Mutating a minibinder against an actinomycete GNAT acetyltransferase

The target was a GNAT family N-acetyltransferase from Actinomycetes, possibly a single domain of a larger protein. The site covered part of its beta sheet and the neighboring loops and helices.

Target sequence: MTNGDQNNDGHGSTVVDAPDHNRYEIHVDGQRAGFAAYIDADNQRIFHHTVVDDQYSGRGLAGELVTAALSRTRDAGKRIVPVCSYVAKFVEKHHEFDDVVDPVTPAALEIAGAENK

The binder had 72 residues, arranged as four strands followed by a helix.

Starting sequence: SKRFKYKDEDGVDYEVYMFREDDGLYYVEIHVDIDDDDDDNFIGYIADKESELLALAKKGIKKLIARRKAKQ

Modelled complex:
């Protein structure tokens, strides 16, 4: 009796706001499996890294994490700057955020630390 | 933080980031440079020491190559 119900693949996964670390985290069974890290500048939230630990690969956790992160960013009245490659590809395919996505400018790249310092 | 690209024998690019967060831990983030947001096209690792990152990056690249070839 699990065929259709198995599509609830979020078993034990929860996306948690971690503003003290400037990131959204995804937790599985009480363990942090990954995060989407950002830097706030004015009303922009600049997403610069997305990590999901390899031991959790293949479960759709990155998509769950980024969906929640971008939705909560919009709900907080902030704009999305997709410096991270995963988030950039995500917003190209998920158009519900189009009205709050800002272009990746040289200034945003400098803030995100794309160069070694 | 460090960034580099690796190109496999089929000409596919992989973007590798190695960085530290304010939680005191080190991370590897690797993306296959294709127009696809599939979770299978990126991989991450957590490490206690910066010296572990290069080995983890090589491990992750190898895994991503294997995953990509298995889909062909």
């Amino acid at each position: 009796m699990t065929n259709g119900d198995q599509n609830n693949d979020g078993h034990g996964s929860t996306v948690v706001d971690a503003p003290d670390h400037n990131r959204y985290e995804i937790h599985v069974d009480g363990q942090r499996a990954g995060f989407a890290a950002y830097i706030d500048a004015d009303n922009q939230r600049i997403f610069h890294h997305t990590v999901v630990d390899d031991q959790y690969s293949g479960r759709g956790l990155a998509g769950e994490l980024v969906t929640a992160a971008l939705s909560r960013t919009r709900d907080a009245g902030k704009r999305i700057v997709p410096v991270c490659s995963y988030v950039a590809k995500f917003v190209e395919k998920h158009h519900e955020f189009d009205d709050v996505v800002d272009p990746v400018t040289p200034a945003a790249l400098e803030i995100a630390g794309a160069e070694n310092k | 933080s460090k960034r580099f690209k690796y190109k496999d024998e089929d000409g596919v690019d992989y973007e590798v980031y190695m960085f530290r967060e304010d939680d005191g831990l080190y991370y590897v983030e690797i993306h296959v440079d294709i127009d696809d947001d599939d979770d299978d096209n990126f991989i991450g690792y957590i490490a206690d020491k910066e010296s572990e990152l290069l080995a983890l990056a090589k491990k992750g690249i190898k895994k991503l190559i294997a995953r990509r070839k298995a889909k062909q």

Nobody measured binding here; all structures and outcomes were computed predictions. Each step was compared with the parent sequence, meaning the best design up to that point. Residues belong to the binder unless marked as the target's.

The first step was D36E, at a loop aspartate that only grazed target K89 and K93. In this variant, the binder's predicted hold on the target was about the same. The glutamate still only brushed target K89, so the extra reach apparently bought no useful charge pairing. D36 stayed.

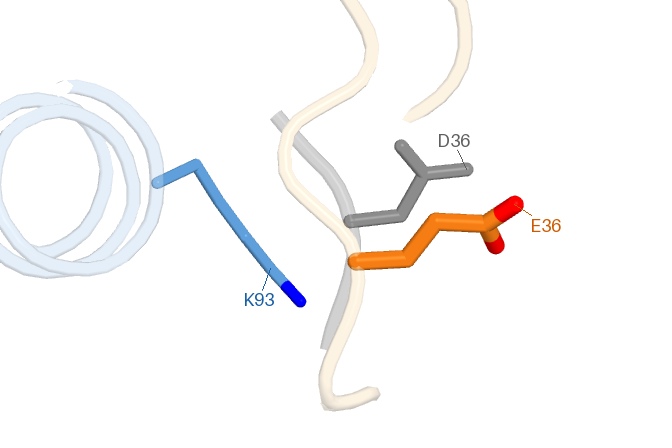
D36E near target K93, with the old side chain gray, the new one orange and target residues blue. Here and below, any dashes link polar atoms that lie close in one sampled model; the text follows the consensus of the predictions, so the two can differ.

Next came D39G in the same loop. D39 lay against target G60 and A62 and hydrogen bonded to target Y86 and the backbone of target L61 and A62. The computed effect on binding was strongly unfavorable. Glycine kept only a faint touch on target Y86, and nearby D37 lost its packing with target K89 and its hydrogen bond to target H94. The carboxylate had probably anchored the loop, and glycine would also have made it floppier. D39 was retained.

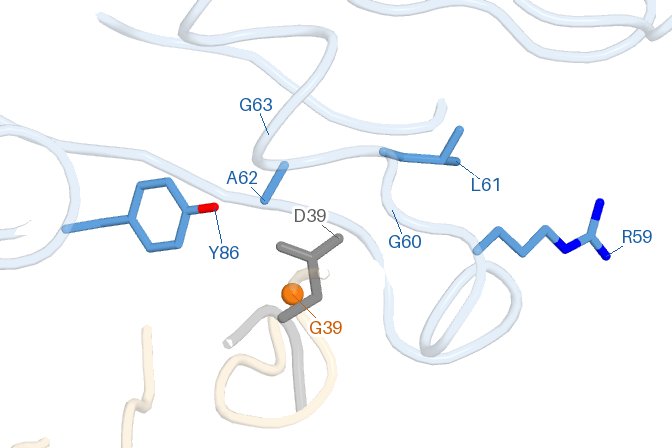
D39G beside target residues R59 through G63 and Y86.

I43V shortened a fourth-strand residue that rested on target D54. Per the model, binding moved downward relative to the parent sequence. Valine still reached target D54, so the contacts did not readily explain the loss. The mutation was dropped.

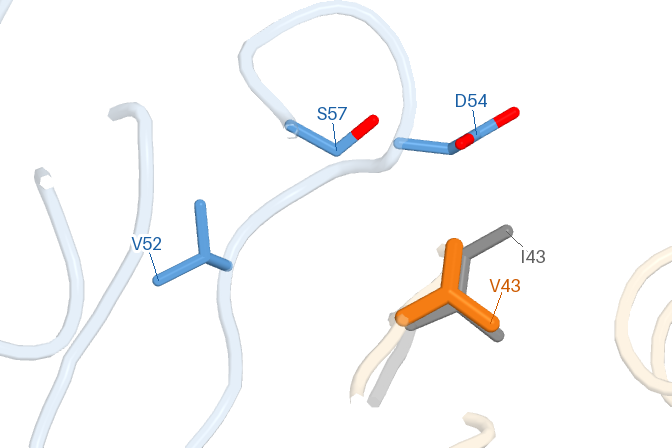
I43V with target V52, D54 and S57.

E29V replaced a third-strand glutamate that lay across target H49 and T50, hydrogen bonding to the histidine and to the threonine's backbone. The prediction made this a likely setback. Valine touched target V51 instead, and its side chain could form no hydrogen bonds. This part of the target's sheet seemed to suit a longer, polar residue, and E29 remained.

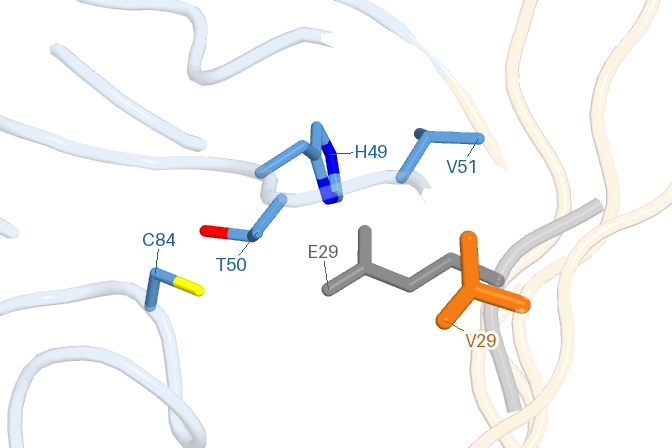
E29V with target H49, T50, V51 and C84.

D38P changed a loop aspartate that had no consistent contact with the target. Under this mutation, predicted affinity went up sharply. The proline settled against target Y86, K89 and F90, a helical patch whose aromatic rings and lysine methylenes suit a nonpolar partner. Elsewhere, E29 reached target V51 and I46 reached target A33, while the backbone of V32 and I34 gave up hydrogen bonds to target K89. Proline plausibly supplied both packing and a stiffer loop. This variant became the parent sequence.

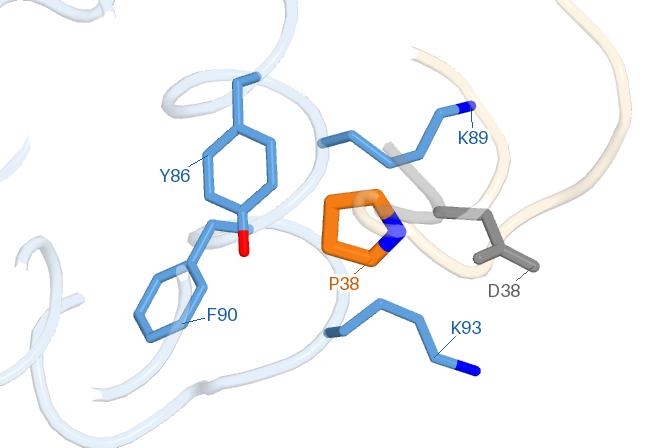
D38P with target Y86, K89, F90 and K93, the old binder superimposed on the new pose.

H31N altered a third-strand histidine that sat against target S85. Here, modelled binding went up. Asparagine kept that contact, and F42 gained packing with target V52, although E29 lost its contacts with target T50. A smaller polar side chain may have fitted more easily beside the serine, but the contacts gave no clear reason. H31N was carried forward.

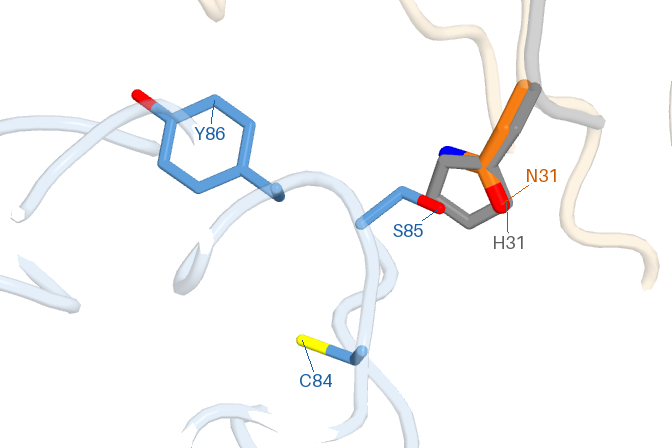
H31N beside target C84, S85 and Y86.

The next step combined Y17T, D36T, P38A and F42V. Y17 touched target H49, D36 skimmed target K89 and K93, P38 occupied the helical patch, and F42 lay among target T50, V52, A62 and Y86. The binder's predicted hold was far weaker in this variant. The pose shifted, A38 made no lasting contact, and V42 kept only target V52 and Y86. D23 also lost its salt bridges to target R23 and R32. T17 still met target H49, and the T36 backbone hydrogen bonded to target K93. Reduced packing at 38 and 42 was a reasonable suspect, though no mutation was isolated. None was kept.

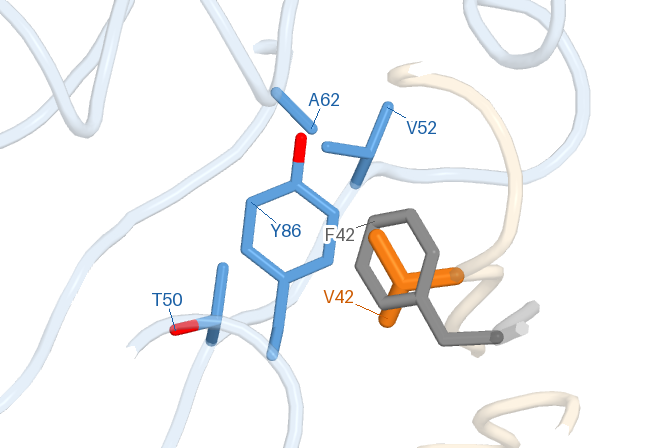
F42V with target T50, V52, A62 and Y86.

K63S replaced a lysine on the binder's helix that formed a salt bridge with target D54. Its predicted effect on binding was very unfavorable. Serine had no stable contact with the target, and across the interface P38 slipped off target F90. Being short and neutral, serine presumably could not balance the charge of an aspartate that the binder's fourth strand pressed against. K63 stayed.

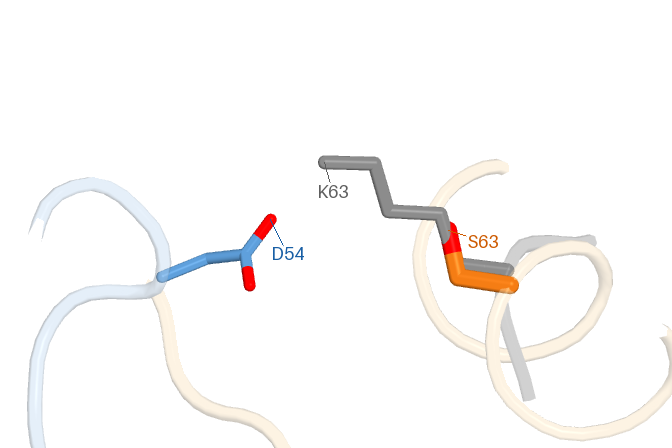
K63S opposite target D54.

N31Y, P38V, I43R and G44K were then tried together. N31 touched target S85 and P38 the helical patch, while I43 and G44 met target D54 through packing and a backbone hydrogen bond, respectively. According to the model, binding moved far downward. The variant could not be placed reliably on the target, so there were no new contacts to interpret. Larger side chains at 31, 43 and 44 might have crowded the interface, but that was only a guess. The parent sequence stood.

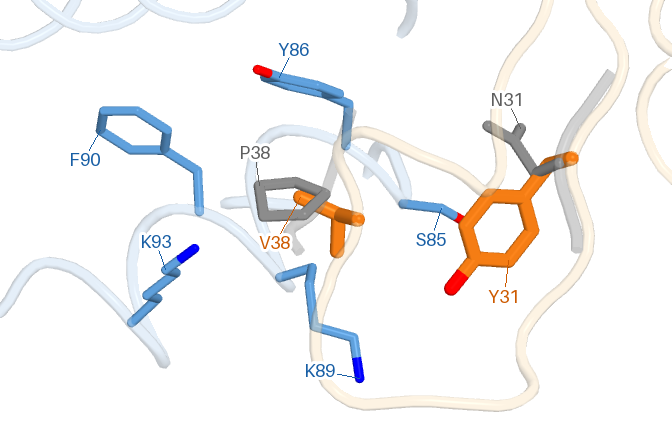
P38V and N31Y overlaid on the earlier design's pose, with target S85, Y86, K89, F90 and K93.

Another step combined K5I, Y17F, F19L and F42N. K5, on the first strand, had no regular target partner. On the second strand, Y17 touched target H49, and F19 touched target F35, H49 and V51. F42, on the fourth, still lay among target T50, V52, A62 and Y86. By the prediction, this set was likely an improvement. I5 stayed out of the interface, F17 added target N116, and L19 kept only target H49. N42 held on to target Y86 and hydrogen bonded to the backbone of target T50, while E29 regained packing with target T50 and V51. An amide can satisfy a strand's exposed backbone as neither phenylalanine nor valine can, which may have helped, but the credit belonged to the whole set. All four entered the parent sequence.

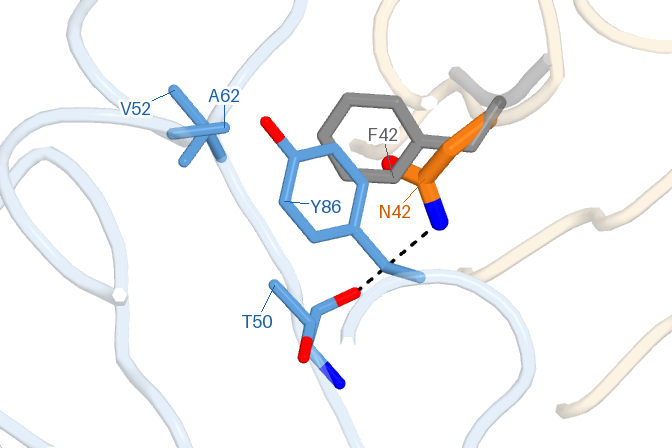
F42N with target T50, V52, A62 and Y86.

I46V trimmed a fourth-strand residue in contact with target A33 and D53. Under I46V, computed affinity held roughly steady. Valine kept target D53 and lost target A33, suggesting that the alanine contact was worth little. I46 was left in place.

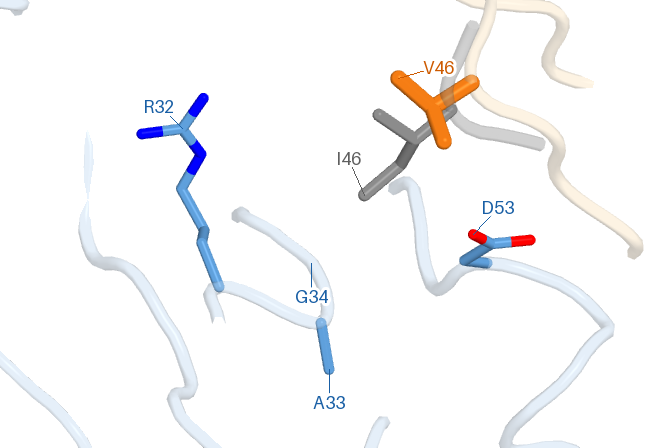
I46V with target R32, A33, G34 and D53.

F17Y restored the hydroxyl to a ring lying against target H49 and N116. Predicted binding more or less stayed put. Tyrosine had the same partners, so the hydroxyl seemed unimportant, and Y17F had probably not driven the earlier gain. The parent sequence kept F17.

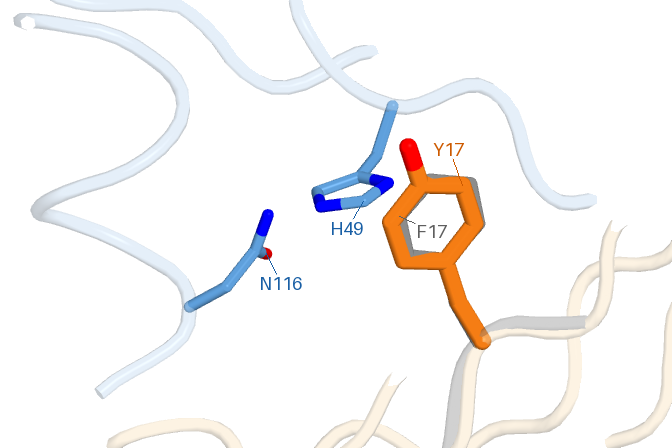
F17Y with target H49 and N116.

L19H, D22Y, N31M and P38I came as a group. L19 touched target H49, the loop residue D22 hydrogen bonded to target H21, N31 met target S85, and P38 covered target Y86, K89 and F90. In this variant, the modelled hold on the target was much weaker. H19 kept its partner, M31 spread onto target Y86 and K89, and I38 reached only target Y86 and F90. Y22 hydrogen bonded to target R23 instead of H21, while D23 lost its salt bridge to that arginine. Disturbed charge pairing or the loss of proline's rigidity could have outweighed the added packing, but the causes could not be separated. The group was discarded.

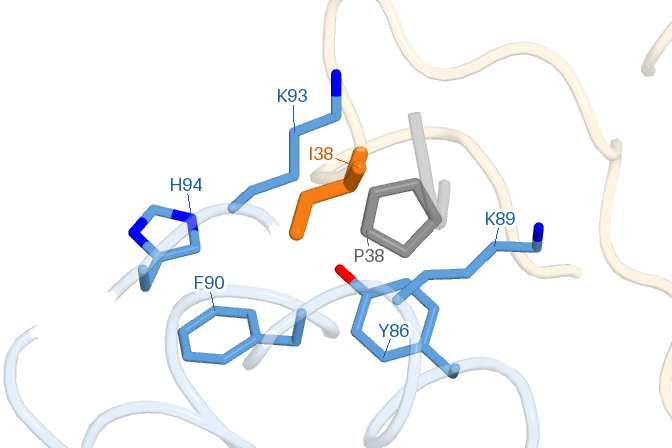
P38I with target Y86, K89, F90, K93 and H94.

R68Y changed a helix arginine with no persistent target contact. The model suggested it was likely a wash. Tyrosine found no partner either, as expected for a position outside the interface, and R68 stayed.

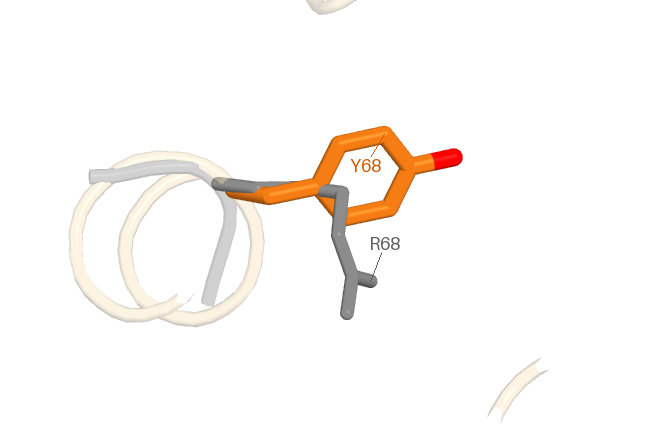
R68Y, with no target residue near enough to be drawn.

Y27F removed the hydroxyl from a third-strand ring resting on target F35 and V51. Predicted affinity was essentially level under this mutation. Phenylalanine kept both partners and added target H49, while nearby contacts reshuffled, with L25 taking over from E21 against target F35. The ring itself seemed sufficient for this hydrophobic surface. Y27 was retained.

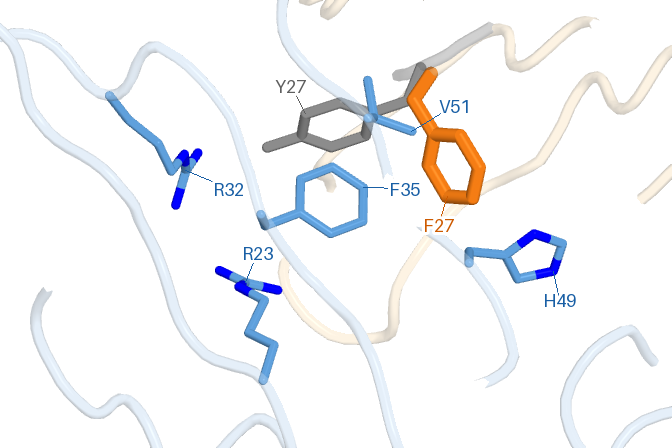
Y27F with target R23, R32, F35, H49 and V51.

I43T put a polar side chain where isoleucine leaned on target D54. Modelled binding stayed about where it was. Threonine hydrogen bonded to that aspartate, and G44 gained a backbone hydrogen bond with target V52. These bonds may have offset the smaller size in a way valine could not, although the two were tested in different parent sequences. I43 stayed.

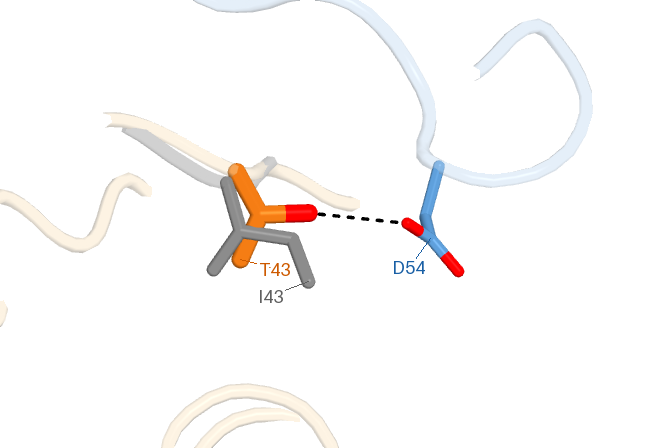
I43T beside target D54.

The best design overall carried K5I, Y17F, F19L, H31N, D38P and F42N. It was predicted to bind far better than the starting design, and its interface was modelled with confidence.

Final sequence: SKRFIYKDEDGVDYEVFMLREDDGLYYVEINVDIDDDPDDNNIGYIADKESELLALAKKGIKKLIARRKAKQ

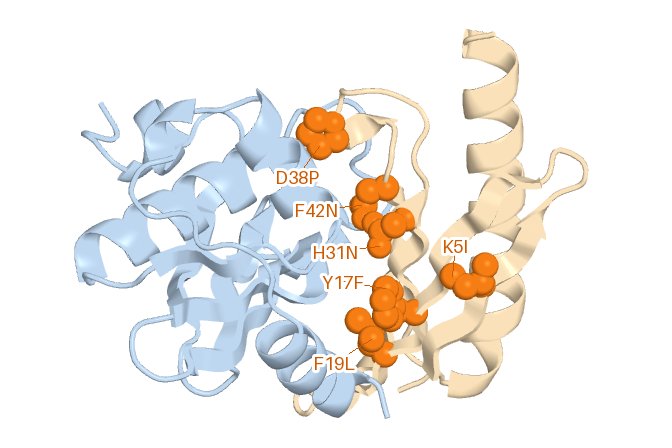
The final complex, with the target pale blue, the binder pale orange and side chains that differ from the start as orange spheres.

For this target, the predictions most clearly favored proline at 38 against target Y86, K89 and F90, aspartate at 39 hydrogen bonding to target Y86, and lysine at 63 paired with target D54. They also preferred glutamate over valine at 29, beside target H49, and asparagine over histidine at 31, beside target S85. Asparagine at 42, bonded to the backbone of target T50, had support only as part of a group. D23 paired with target R23 and R32, and G44 with the backbone of target D54, but neither was mutated alone.

The predictions accepted either phenylalanine or tyrosine at 17 and 27, isoleucine or threonine at 43, and the changes tried at 36, 46 and 68. They argued against stripping the charged side chains from 29, 39 or 63, against valine at 43, and against every combination tried that replaced P38. Overall, they favored a binder with nonpolar rings on the target's aromatic patches and well-placed polar partners for its charges and exposed backbone.